Designing a minibinder against the repressor YtrA

The target is YtrA, a helix-turn-helix transcriptional repressor from Faecalibacterium. The site is a patch made largely of loops, bordered by strand and helix residues, and the binder is a helical miniprotein of 85 residues.

Target sequence: MGERFDMSRPIYAQIVERLKAKILAGVYPPSGHLDSVRDMAAAAGVNPNTMQRALAQLEAEGLVYTERTTGRFVTEDTALLEQLRDETARAMTAEYLEKMRGIGYGPAEAAKLMTGWETKESDSNE

Starting binder sequence: SSEREELLRELIEVARRAFRRYREGKIDELSLAYNLAYVLARGGLSARELYRLAREEGISEREFRRVYRRARRRYAFYKRYLELQ

In silico complex, binder last:
Amino acid sequence: MGERFDMSRPIYAQIVERLKAKILAGVYPPSGHLDSVRDMAAAAGVNPNTMQRALAQLEAEGLVYTERTTGRFVTEDTALLEQLRDETARAMTAEYLEKMRGIGYGPAEAAKLMTGWETKESDSNE
Amino acid sequence: SSEREELLRELIEVARRAFRRYREGKIDELSLAYNLAYVLARGGLSARELYRLAREEGISEREFRRVYRRARRRYAFYKRYLELQ
């Protein structure tokens, strides 16, 4: 029905992470209009107050802004969006390396697996 | 029918706003193309309707054709990307 959340962490923080991913994927493009708080909350299966808190966090970070009569929009600041992309990629890399270490892969081994994966994907895209 | 009309109204607003923000120099051509790809992905607006909206905001036919081509590439990439999810 709604999204599934890790109950060991605040739900609003997870929503922030997921909204950032949608912004980077272009589901909500730069200058793009966001759905209403109620619609977004219903789709995620969360209380509107929780969604409002997540959106307030994004606004505090400058990733979304409000126009008084027309609603919320994704930032038009391309440099900020590129910064978000870099930060997100670095965080995902760190998480990957941490999880791989947990099953016996050192950083070099984990990197070689990624490199082999990329070469295979590149060959298949011919 | 009321839900479909509401969706189309929202998509027109998104497109018109994107053309205006581009015309005002607030977003670049790539960002405009991404907004149009968003609109295309949800369906309901034709290229002719999008061009009419672009013209209303002062976008030339040549400019529109260039941006629309980029939007179509982004839409195709976006669609393929989602299928890999």

On the target, the site takes in loop residues G26, V27, P29 through D35 and E76, strand residues Y65, E67, T70 and F73, and helix residues K22, A25 and T78. All structures and binding effects here are computed rather than measured, so experiments could tell a different story. Mutations always refer to the binder, and each design is made from the best design so far and compared with it. The starting binder cannot be placed on the target with confidence.

1. N35S, in helix 2, ranks worse than the starting design. Serine keeps the position polar but has a shorter reach than asparagine and lacks its amide. Neither binder has a reliable placement on the target, so the loss cannot be traced to a contact, and N35 stays.

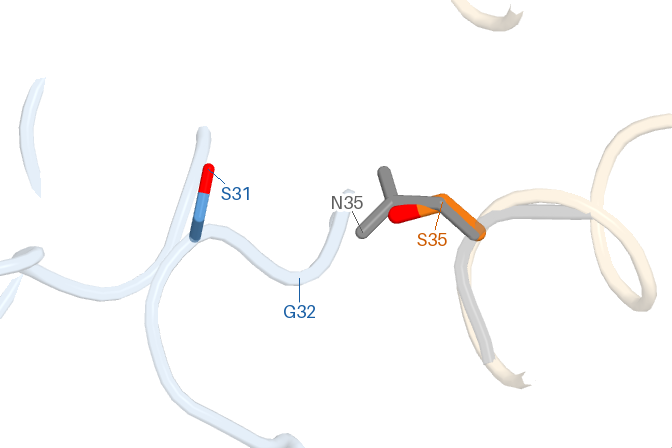
N35S near target S31 and G32, with the old binder laid onto the new pose, the old side chain in gray, the new one in orange and target residues in blue. Throughout, dashed lines are the polar contacts of just the one model drawn; the text follows the consensus of the predictions, so the two can differ.

2. Y78S, in helix 4, leaves predicted affinity about the same. A large aromatic side chain shrinks to a small hydroxyl-bearing one, but with the binding mode uncertain before and after, this says little about what the ring can do. The mutation is not kept.

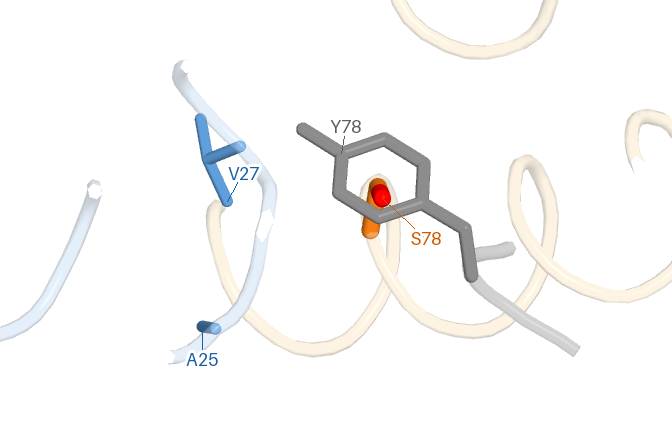
Y78S beside target A25 and V27.

3. R17N, in helix 1, is predicted to impair binding. It trades a long, positively charged side chain for a short neutral amide. Either reach or charge could matter, though there is no dependable structure to decide between them, and R17 stays.

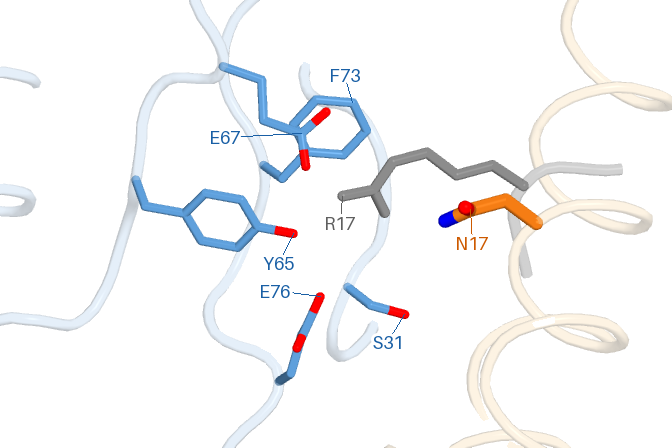
R17N with target S31, Y65, E67, F73 and E76.

4. R17F/R74L is expected to be a weaker binder than the start. Arginines in helices 1 and 4 both become hydrophobic, removing positive charge and hydrogen-bond donors. The pose remains unresolved and the two effects cannot be separated, and both mutations are dropped.

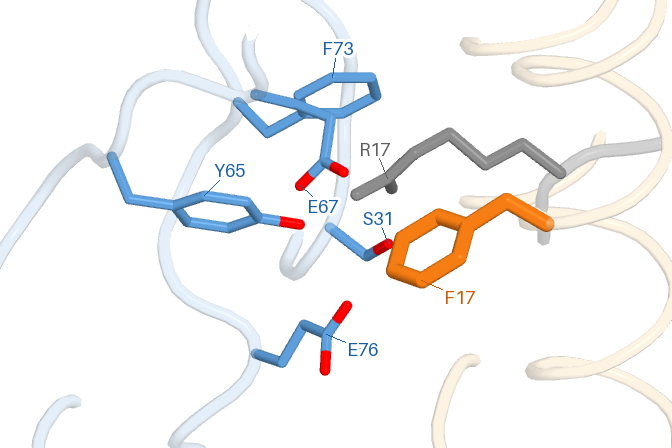
R17F with target S31, Y65, E67, F73 and E76.

5. With I27K, in the loop between helices 1 and 2, predicted affinity is lower. A branched hydrophobic residue gives way to a flexible charged one. No trustworthy contacts are available to explain the result, and I27 stays.

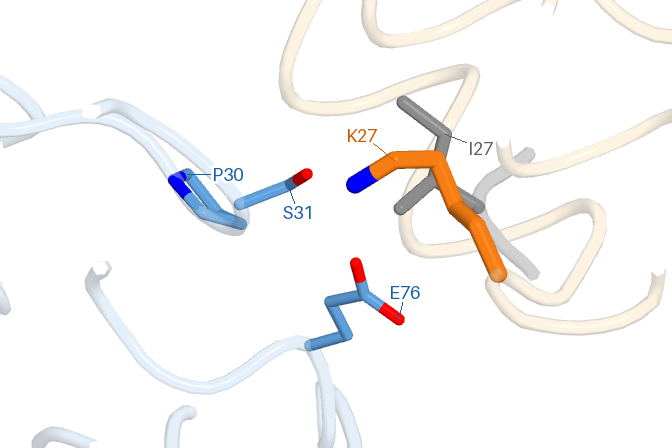
I27K near target P30, S31 and E76.

6. E13D/R21S, both in helix 1, ranks worse and is set aside. Each side chain gets shorter, and position 21 also loses its charge. Aspartate and serine generally favor helices less than the residues they replace, which might contribute, but the uncertain poses offer no explanation at the interface.

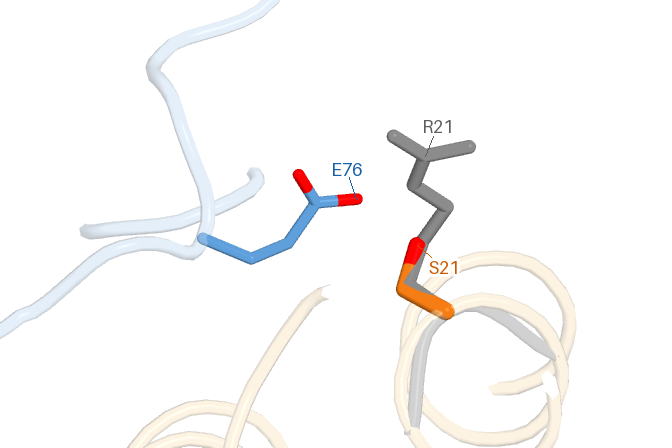
R21S near target E76, with the old binder laid onto the new pose.

7. N35L is predicted to impair binding. Leucine is close to asparagine in size, but its side chain cannot form hydrogen bonds. Since serine also does worse at this helix 2 position, the amide itself may be useful, although neither mutant has a reliable pose to support that inference.

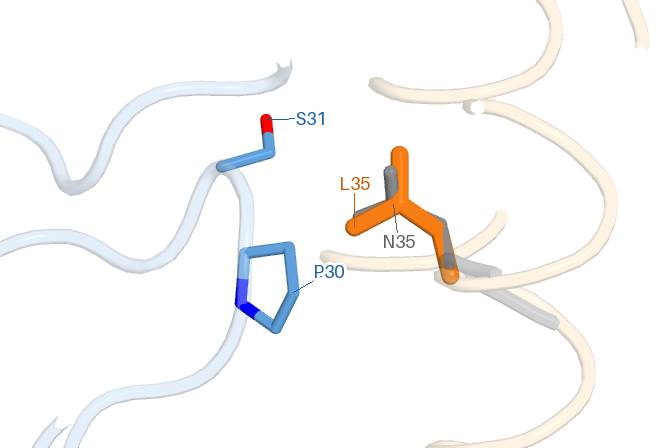
N35L near target P30 and S31, with the old binder laid onto the new pose.

8. Predicted affinity is lower for I27L/R74S. The loop mutation alters only the shape of a hydrophobic side chain, while the helix 4 mutation removes a long cationic one. With no settled pose, the loss cannot be assigned to either, and the start remains the best design so far.

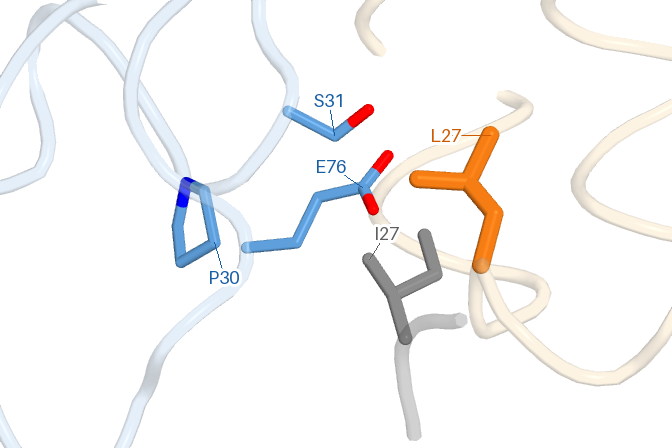
I27L near target P30, S31 and E76.

9. R17Q/Y34F ranks worse and is not kept. Glutamine removes the charge at position 17 in helix 1, and phenylalanine removes the hydroxyl at position 34 in helix 2 while keeping the ring. The placement is again uncertain. Asparagine, phenylalanine and glutamine at position 17 all appear in poorer designs, which suggests a preference for arginine, though only R17N tests it alone.

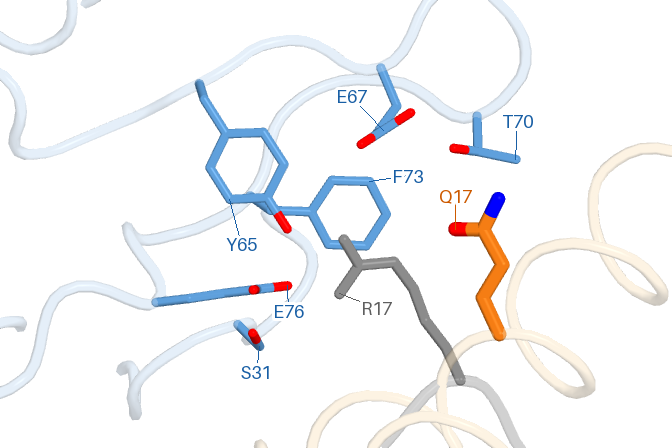
R17Q with target S31, Y65, E67, T70, F73 and E76.

10. Y34M is predicted to improve binding and becomes the best design so far. The binder now takes a well-defined position, with M34 in helix 2 lying against target G26, P29 and P30. Glycine and proline rings offer a compact, largely nonpolar surface, and flexible methionine probably conforms to it better than a bulky, rigid tyrosine ring. The gain belongs to this mutation alone, but the reason is an inference because the contacts of Y34 are unknown.

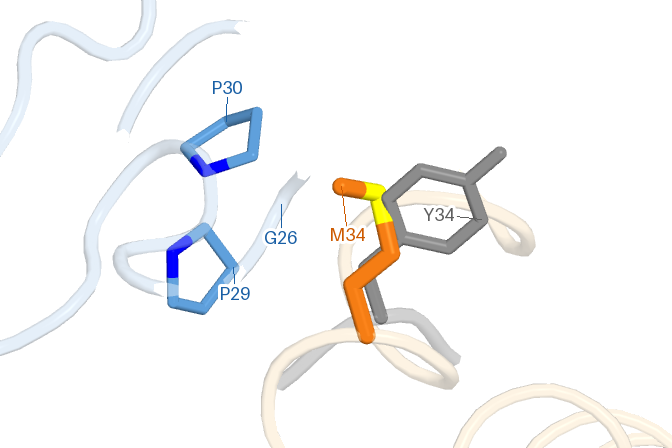
Y34M with target G26, P29 and P30.

11. V14R, added to Y34M, ranks better and is carried forward. In helix 1, V14 only grazes target H33. R14 lies against that histidine, hydrogen-bonds to its backbone and forms a salt bridge with target D35. Arginine suits this spot because its long stem can pack while its charged tip reaches polar partners. Elsewhere, binder R17 loses its hydrogen bond to target S31 and binder M34 loses its packing against target G26, but the new interactions appear to outweigh those losses.

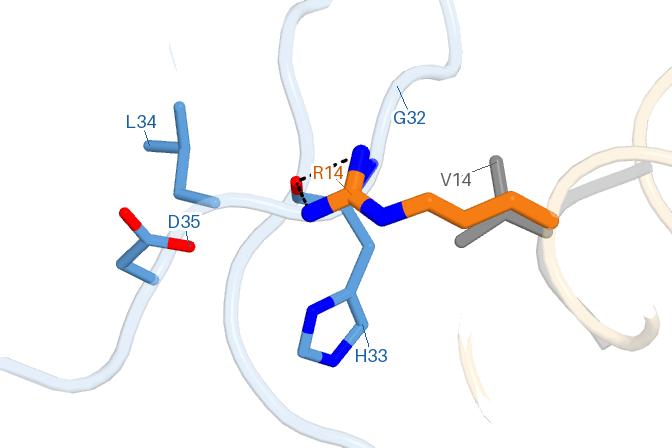
V14R with target G32, H33, L34 and D35.

12. I27Y/M34Q is expected to be a far weaker binder than the best design so far. Beforehand, loop residue I27 rests against target S31 and E76, and M34 against target P29; afterward, the binder has no reliable placement. Glutamine is about as long as methionine but polar, so it may suit the proline surface poorly, and tyrosine may be too bulky for the space I27 fills. Either or both could be responsible, and neither is kept.

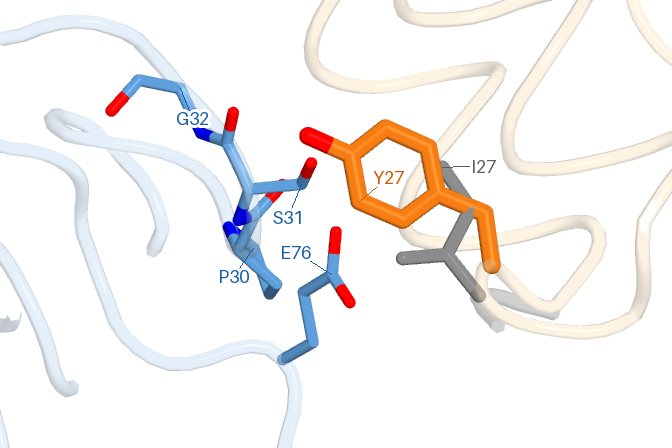
I27Y with target P30, S31, G32 and E76, the variant laid onto the earlier design's pose.

13. D28L/Y78H ranks far worse and is discarded. D28, in the binder loop, makes only glancing contact with target T78. Y78, in helix 4, packs against target G26 and V27 and hydrogen-bonds to the G26 backbone. The mutant loses its defined pose, plausibly because the smaller histidine cannot supply both the packing and the reach of tyrosine. D28L may also contribute, however, and Y78S is neutral in design 2, so any dependence on Y78 would seem to arise only once the binder is seated on the target.

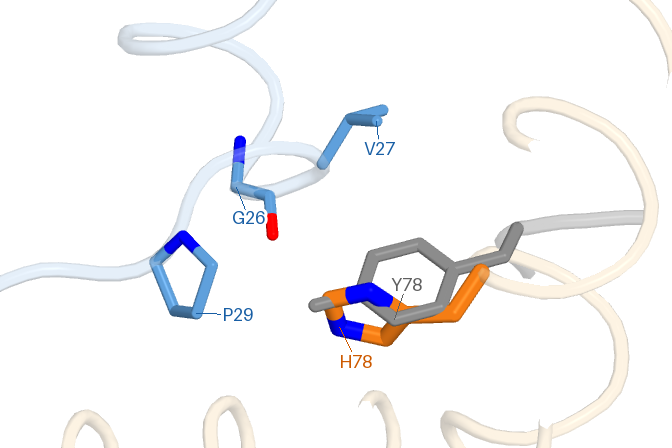
Y78H with target G26, V27 and P29.

14. With E13F/S31V, predicted affinity is higher, and both mutations join V14R/Y34M in the best design so far. E13 in helix 1 has no consistent contact with the target, whereas F13 packs against target H33, T70 and F73, a partly aromatic patch well suited to a phenyl ring. In helix 2, V31 sits against target P30 as the serine did, but presents a more hydrophobic surface. Binder E10 also gains a hydrogen bond to target H33, and binder R17 recovers its bond to target S31. F13 makes the more visible change, but the credit cannot be divided between the mutations.

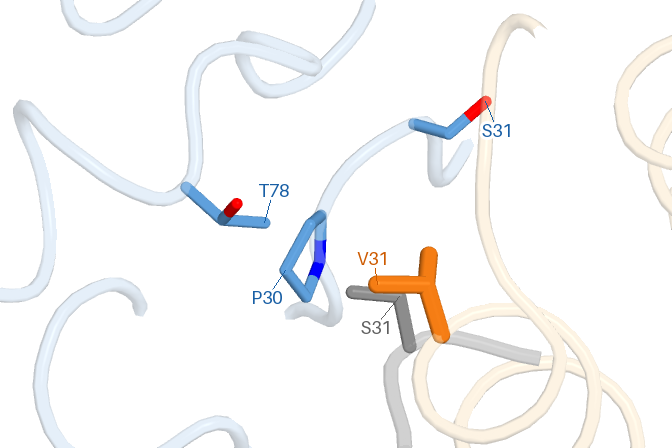
Binder mutation S31V with target P30, S31 and T78.

15. N35D is predicted to impair binding severely. In helix 2, N35 packs against target P29 and hydrogen-bonds to the backbone of target P30, while the aspartate version cannot be placed with confidence. A proline backbone has no NH, so its carbonyl needs a donor, which asparagine supplies and a charged aspartate does not. A need for a donor of suitable length would also fit the poorer results with short serine and nonpolar leucine. N35 stays.

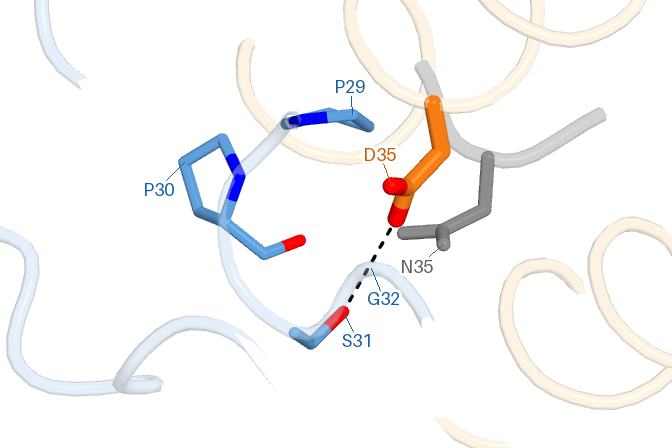
N35D with target P29, P30, S31 and G32.

16. Q85L, at the binder's C-terminus, ranks about the same and is not adopted. Glutamine makes no lasting contact, while leucine reaches target V27. The hydrophobic pairing is chemically reasonable, but a contact made by a possibly mobile chain end may be worth little.

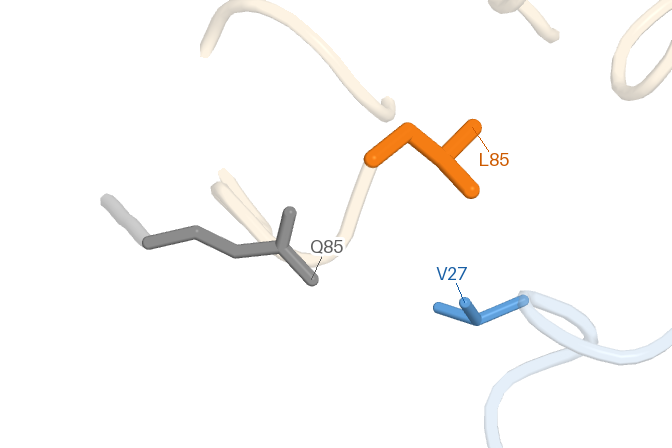
Q85L near target V27, with the old binder laid onto the new pose.

17. Predicted affinity is far lower for K26E/N35D, and the pair is dropped. Loop residue K26 only brushes target E76, and N35 engages target P29 and P30; after mutation, the pose is no longer dependable. A glutamate near target E76 could be repelled, but N35D already causes a large loss alone, so this result says little about K26E.

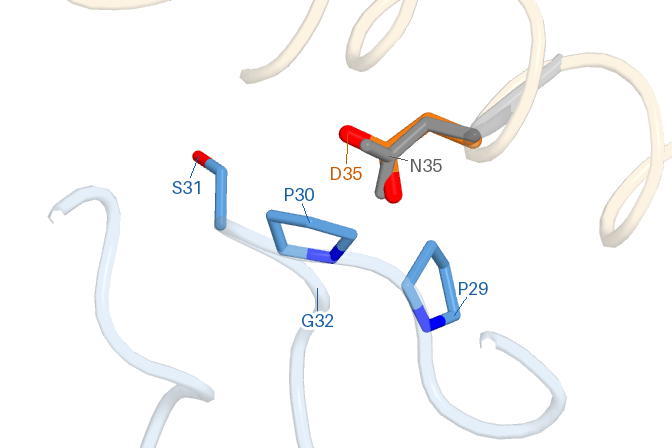
N35D with target P29, P30, S31 and G32, the variant laid onto the earlier design's pose.

18. E63A, in helix 4, makes no appreciable difference to predicted binding. Neither glutamate nor alanine holds a contact with the target, as expected for a position away from the interface. The mutation is not carried forward.

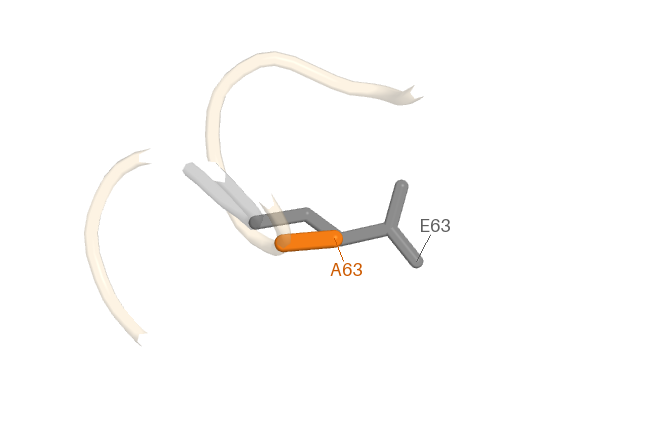
E63A, with no target residue close enough to be drawn.

The best design overall is design 14, which carries E13F/V14R/S31V/Y34M. It ranks far better than the start, and its interface is predicted with confidence.

Final binder sequence: SSEREELLRELIFRARRAFRRYREGKIDELVLAMNLAYVLARGGLSARELYRLAREEGISEREFRRVYRRARRRYAFYKRYLELQ

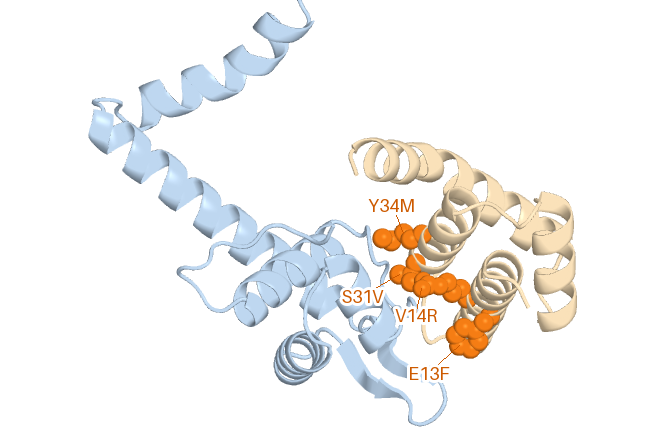
The whole final complex, with the target in pale blue, the binder in pale orange and the side chains of E13F/V14R/S31V/Y34M as orange spheres.

The predictions favor a binder that covers the target's proline-containing loop with nonpolar side chains and hydrogen-bonds to its backbone. On helix 2, this means a flexible hydrophobic M34 against target G26, P29 and P30, and an amide donor at N35 for the backbone of target P30. Binder V31 and Y38 add packing against target P30 and P29, respectively. On helix 4, aromatic F77, Y78 and Y81 gather around target V27, while binder Y78 and R74 hydrogen-bond to the backbone at target G26 and A25, respectively.

Along helix 1, the predictions favor long, positively charged side chains facing the target's acidic residues: R14 pairs with target D35, R17 with target E67, and R21 with target E76. R17 also hydrogen-bonds to target S31 and Y65 and lies against target F73. Aromatic F13 covers target H33, T70 and F73, binder E10 hydrogen-bonds to that histidine, and I27 in the following loop rests on target E76. Single mutations support the choices at binder positions 14, 17, 27, 34 and 35, while the others rest on paired mutations or modelled contacts alone.

The predictions most clearly disfavor replacing N35, especially with aspartate. They also disfavor giving up R17, placing lysine at position 27, and the combinations I27Y/M34Q and D28L/Y78H. The peripheral mutations tried at positions 63 and 85 bring no predicted gain, even where a new contact appears.